The target is mouse Binder of sperm protein homolog 2.

Target sequence: ELISHLHPPEQEISTDSCVFPFVYADGFHYSCISLHSDYDWCSLDFQFQGRWRYCTAQDPPKCIFPFQFKQKLIKKCTKEGYILNRSWCSLTENYNQDGKWKQCSPNNF

Starting minibinder: QPRRPDTKAEILRQMYAAVRYLKRKGASRERRRQVLQYFRDEFESQGASPDALAALERIIEAQ

A model of the two together, with the target as the first chain:
Amino acid sequence: ELISHLHPPEQEISTDSCVFPFVYADGFHYSCISLHSDYDWCSLDFQFQGRWRYCTAQDPPKCIFPFQFKQKLIKKCTKEGYILNRSWCSLTENYNQDGKWKQCSPNNF
Amino acid sequence: QPRRPDTKAEILRQMYAAVRYLKRKGASRERRRQVLQYFRDEFESQGASPDALAALERIIEAQ
């Protein structure tokens, strides 16, 4: 449980929509964040009060599919090349050119 | 997994929370309008109804 000290739930709370921007730790966040977590998440309320969910490829910053990685054209979150063996995606059409990426959700989407 | 759009009531609850927070922090009128406009646009992208969006715009105009 990667956010257990702030959100001791056993499961993701819901498929409800993220609220952007949201306030967490006295900061405004206009996209998903990974503070106190191994994965990106968002608040389900403007001021964070314990309701949250993990972000997906469709949450900001959004993945761009397909994207180029090495000599491949990749159409979904992939674990290829990631030392932590987690899935990720590019934030642009060509990862080889700019290296902009993010992790996908723990459920690999 | 497709997400359902939030109801107007849920959206307004979040909007009013944002207004209260921004006023408490002393945000200028222009800053409040910028943040609240972003908020409204995000709800629109998530499929909020025209009725909900109109209510949000009235709140922004009242700042």
């Amino acid at each position: 449980e990667l956010i257990s000290h702030l959100h001791p739930p056993e499961q993701e709370i819901s498929t409800d929509s993220c609220v952007f921007p949201f306030v967490y730790a006295d900061g405004f966040h206009y996209s998903c964040i990974s503070l106190h977590s191994d994965y990106d998440w968002c608040s389900l309320d403007f001021q964070f009060q314990g309701r949250w969910r993990y972000c997906t490829a469709q949450d900001p910053p959004k993945c761009i599919f397909p994207f180029q990685f090495k000599q491949k054209l990749i159409k979904k979150c992939t674990k290829e090349g990631y030392i932590l063996n987690r899935s990720w995606c590019s934030l642009t059409e060509n990862y080889n050119q700019d290296g902009k990426w993010k992790q996908c959700s723990p459920n690999n989407f | 997994q497709p997400r359902r759009p939030d109801t107007k009531a849920e959206i307004l609850r979040q909007m009013y929370a944002a207004v209260r927070y921004l006023k408490r922090k002393g945000a200028s009128r222009e800053r409040r309008r910028q943040v609240l406009q972003y908020f409204r646009d995000e709800f629109e992208s998530q499929g909020a109804s025209p009725d909900a969006l109109a209510a949000l715009e009235r709140i922004i105009e009242a700042q």

Every structure and every effect on binding here is a computed prediction rather than a measurement.

We begin with proline in place of Arg3, arginine in place of Asp6 and tyrosine in place of Glu42. According to the structural model, these substitutions sharply decrease binding. In the parent, our best design so far, Arg3 forms a salt bridge with target Asp59, Asp6 grazes target Ser17, and Glu42 rests on target Phe20. The variant cannot be placed reliably, so we cannot assign blame, and we keep the parent.

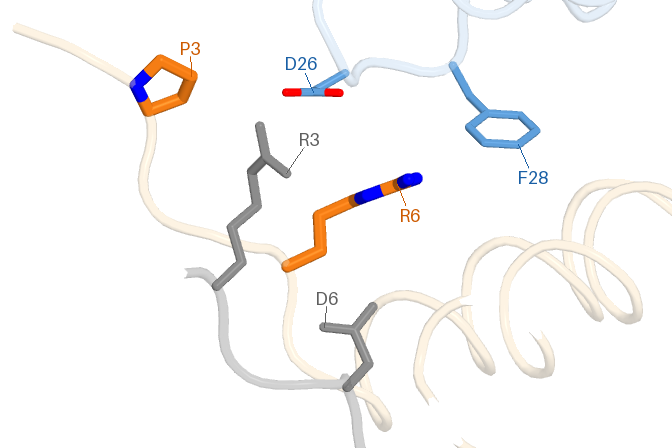
Substitutions at binder positions 3 and 6, with the parent overlaid on the new pose: old side chains gray, new ones orange, and target Asp26 and Phe28 blue. Only one of the repeated predictions is pictured each time, with dashes for its possible hydrogen bonds; the description keeps to bonds found in a majority of the models.

Arginine in place of Gln46: essentially no change in predicted binding. From the binder's second helix, either side chain hydrogen-bonds to the backbone of target Cys18, which may explain the tie. The parent stays.

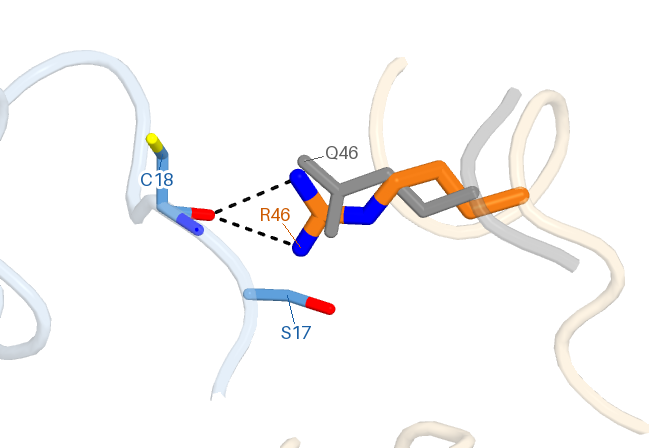
Arginine in place of Gln46, beside target Ser17 and Cys18.

If I had to sum up the prediction for leucine in place of Tyr21, it would be much worse. Tyr21, on the binder's first helix, lies against target Val23, Phe28, Phe46 and Gln47. With leucine, no dependable bound arrangement emerges. Perhaps a short, branched side chain cannot span this aromatic patch. We keep tyrosine.

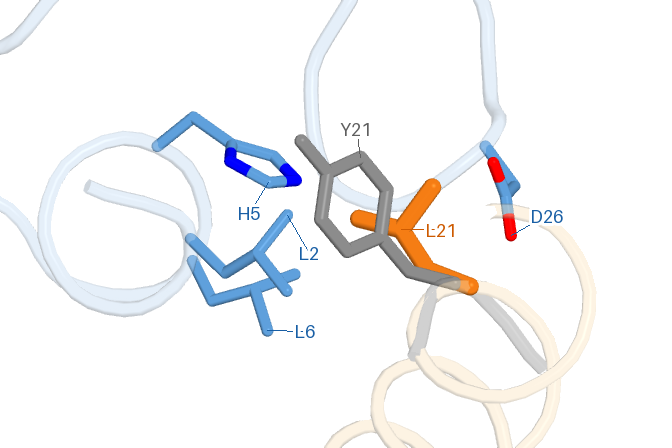
Leucine in place of Tyr21, parent overlaid on the new pose, with target Leu2, His5, Leu6 and Asp26.

Against the parent, phenylalanine in place of Tyr21 likely loses on predicted binding, and heavily. The ring survives, yet the binder's placement is again uncertain. That suggests the hydroxyl matters, although the parent's contacts don't reveal why. Tyrosine stays.

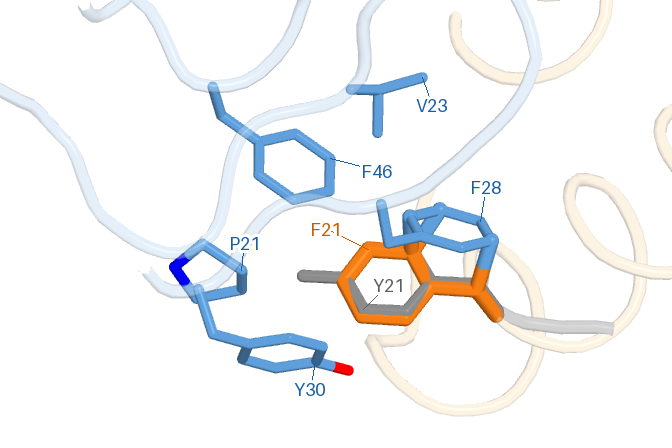
Phenylalanine in place of Tyr21, parent overlaid on the new pose, with target Val23, Phe28 and Phe46.

Now take proline in place of Arg3, arginine in place of Asp6 and glutamate in place of Ala17. According to the model, this increases binding. In the binder's opening loop, Pro3 gives up the salt bridge but removes a positive charge near target Arg53, and settles along target Thr15, Asp16 and Ser17. Binder Arg6 hydrogen-bonds to the target backbone at Ser17 and Leu44. On the first helix, where alanine only brushed target Phe46, Glu17 bonds to target Gln47. Any of these could contribute, and all three enter the new parent.

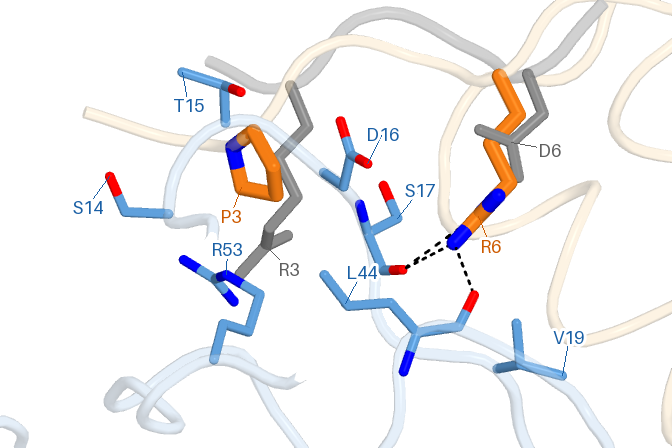
Proline in place of Arg3 and arginine in place of Asp6, with target Thr15, Asp16, Ser17, Leu44 and Arg53.

Tyrosine in place of Glu42: a far worse binder, by prediction. The glutamate, on the second helix, leans on target Phe20, while the tyrosine variant has no trustworthy pose. The bulky ring may not fit among these neighbours, but I have no contacts to confirm it. The parent stands.

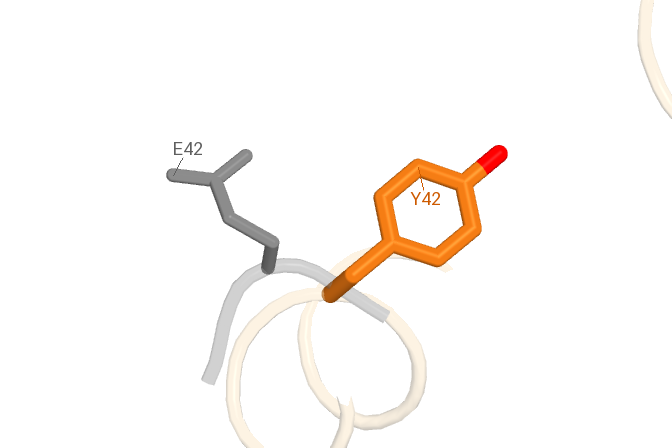
Tyrosine in place of Glu42, with the parent overlaid on the new pose.

If I had to sum up methionine in place of Phe39, the predicted verdict would be much better. From the second helix, phenylalanine touches target Val19, Phe20, Pro21 and Phe46. Methionine keeps only the last, while binder Gln14 gains packing against target Asp45. These contacts hardly explain so large a gain; possibly a flexible side chain lets the helices seat more comfortably. We carry Met39 forward.

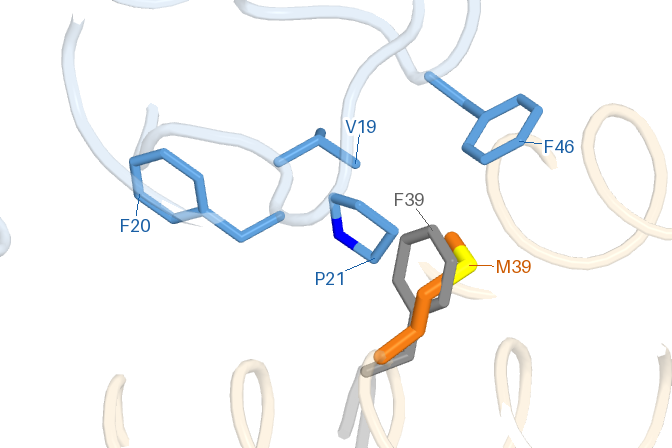
Methionine in place of Phe39, with target Val19, Phe20, Pro21 and Phe46.

Against this parent, leucine in place of Gln14 likely ties on computed binding. Both reach from the first helix to target Val19 and Asp45, but leucine cannot make glutamine's hydrogen bonds to target Asp45 and the Phe46 backbone. Binder Arg13 gains a salt bridge to that aspartate, which may compensate. The parent is unchanged.

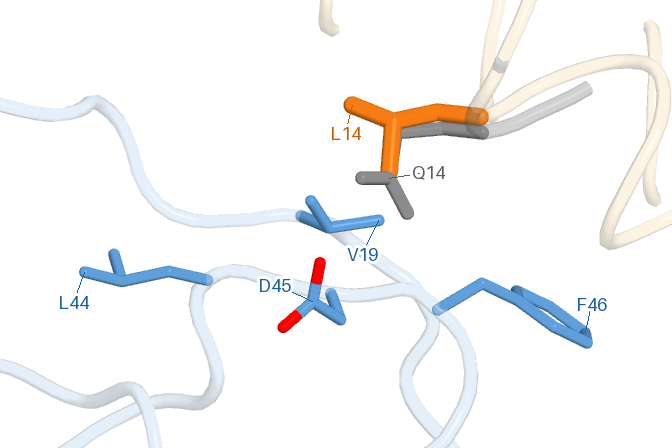
Leucine in place of Gln14, with target Val19, Leu44, Asp45 and Phe46.

The next trial combines leucine in place of Gln14, tyrosine in place of Glu42 and arginine in place of Gln46. According to the model, binding increases slightly. Binder Leu14 behaves as before. Binder Tyr42 covers target Cys18, Val19 and Phe20 and takes over the hydrogen bond to the Cys18 backbone, while binder Arg46 bonds to the backbone of target Gln58. So a tyrosine that fared badly before now fits. Met39 may make room, or the accompanying substitutions may help; no trial separates these explanations. All three join the parent.

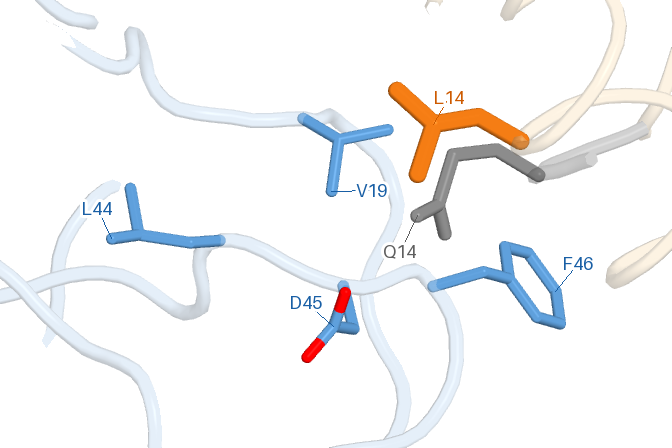
Leucine in place of Gln14 within the combined variant, with target Val19, Asp45 and Phe46.

Histidine in place of Arg6: a better binder in the prediction. This loop residue still lies against target Ser17 and bonds to its backbone, but loses the bond to target Leu44. The contacts don't account for the gain, though a compact, mostly neutral ring might sit more easily near target Arg51. His6 goes forward.

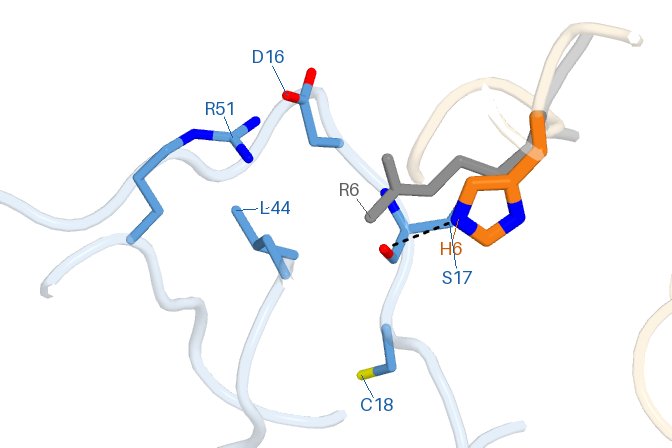
Histidine in place of Arg6, with target Ser17, Leu44 and Arg51.

Consider glutamine in place of Leu14, phenylalanine in place of Tyr38 and glutamine in place of Arg46. If I had to sum up the prediction in a word, it would be neutral. Binder Gln14 regains its hydrogen bonds, while binder Gln46 loses arginine's links to the target's Gln58 backbone and Asp59, so the two may cancel. On the second helix, Phe38 meets target Phe20, Pro21 and Tyr30 just as tyrosine does, hinting that the ring suffices there. We keep the parent.

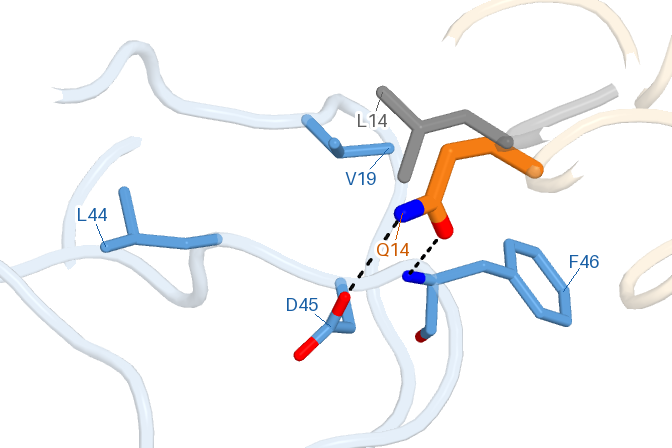
Glutamine in place of Leu14, with target Val19, Asp45 and Phe46.

Next come histidine in place of Pro3, isoleucine in place of Leu14 and leucine in place of Tyr42. Against the parent, this set likely loses on modelled binding. Binder His3 adds a hydrogen bond to target Arg53, but binder Ile14 loses touch with target Asp45, and binder Leu42 retains only target Phe20. Thinner packing and the missing hydroxyl are plausible causes, though neither is isolated. None is kept.

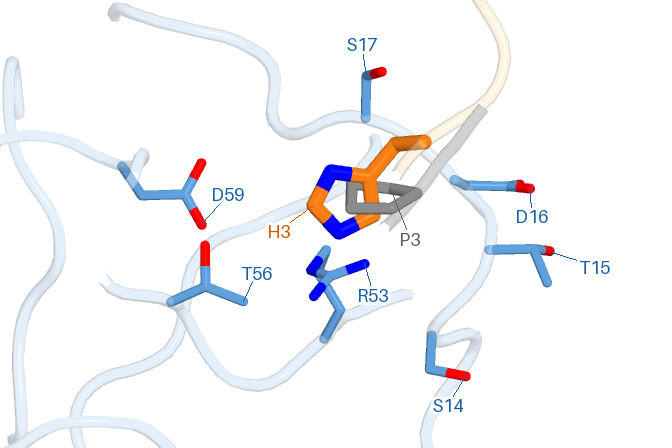
Histidine in place of Pro3, with target Thr15, Asp16, Ser17 and Arg53.

Now try lysine in place of Pro3, serine in place of Ala18 and phenylalanine in place of Tyr21. According to the model, binding falls steeply, and no credible complex appears. In the parent, Pro3 touches target Arg53 and Ala18 touches target Phe46, so added positive charge and polarity could be unwelcome. But phenylalanine at binder position 21 was damaging alone and might explain everything. The parent remains.

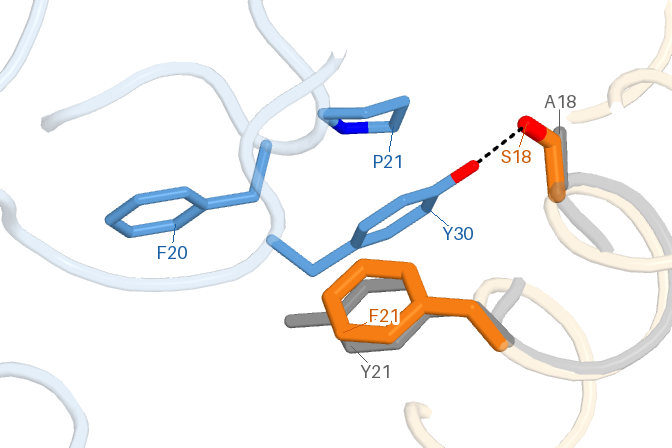
Phenylalanine in place of Tyr21 and serine in place of Ala18, parent overlaid on the new pose, with target Phe20, Pro21 and Tyr30.

Valine in place of Leu22: no real change in expected binding. Leucine, on the first helix, rests against target Phe28, which the shorter valine scarcely reaches. That contact seems dispensable, perhaps because binder Tyr21 and Val35 also cover the ring. Leucine stays.

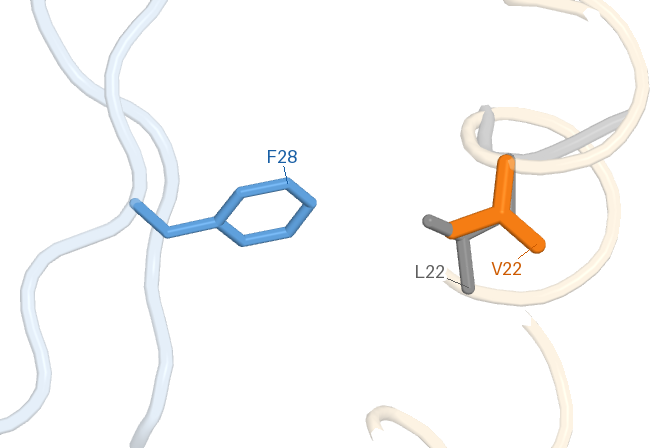
Valine in place of Leu22, beside target Phe28.

Take lysine in place of Pro3, valine in place of Pro5 and glutamine in place of Arg31. If I had to sum up this prediction, it would be much worse. Binder Lys3 forms a salt bridge with target Asp59, but sacrifices proline's packing and brings positive charge near target Arg53. Binder positions 5 and 31 lose contacts that were already faint. Elsewhere, binder Arg4 loses its backbone-to-backbone pairing with target Thr15, and binder Tyr21 and Val35 come away from target Phe28. Removing two prolines may loosen the loop, though we cannot single out a cause. None is adopted.

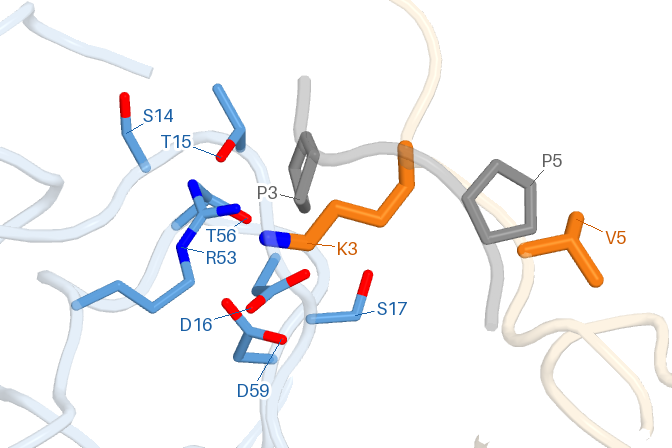
Lysine in place of Pro3 and valine in place of Pro5, with target Thr15, Ser17, Arg53 and Asp59.

The best design overall is therefore the parent that acquired His6. It also differs from the start by Pro3, Leu14, Glu17, Met39, Tyr42 and Arg46, and is predicted to bind far better, with a confidently modelled interface.

Final sequence: QPPRPHTKAEILRLMYEAVRYLKRKGASRERRRQVLQYMRDYFESRGASPDALAALERIIEAQ

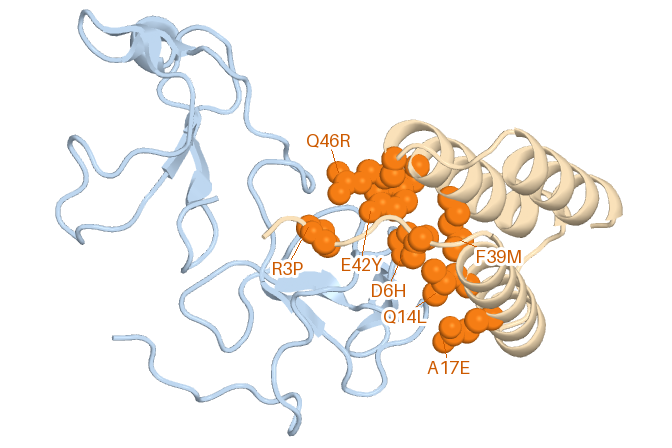
The final complex, with the target pale blue, the binder pale orange and side chains that differ from the start as orange spheres.

So what does this target want? The predictions favor hydrophobic cover for its Val19, Phe20, Pro21, Phe28 and Phe46. On the binder, that means tyrosine at 21, flexible methionine at 39 and an aromatic ring at 38, supported by Ala18 and Val35. Tyrosine suits position 42, but was favored only alongside Met39, Leu14 and Arg46. Position 14 accepts leucine or glutamine, and 22 accepts leucine or valine.

Around that core, the favored binder follows target Thr15 to Ser17 with a loop carrying proline at 3, backbone hydrogen bonds at 4 and histidine at 6. Its Glu17 and Arg46 add polar links, though their separate benefit is unproven. The predictions argue against leucine or phenylalanine at binder position 21 and, less certainly, against lysine at 3 beside target Arg53. They also caution against choosing the side chain that touches the most: at both 39 and 6, the favored one touches less.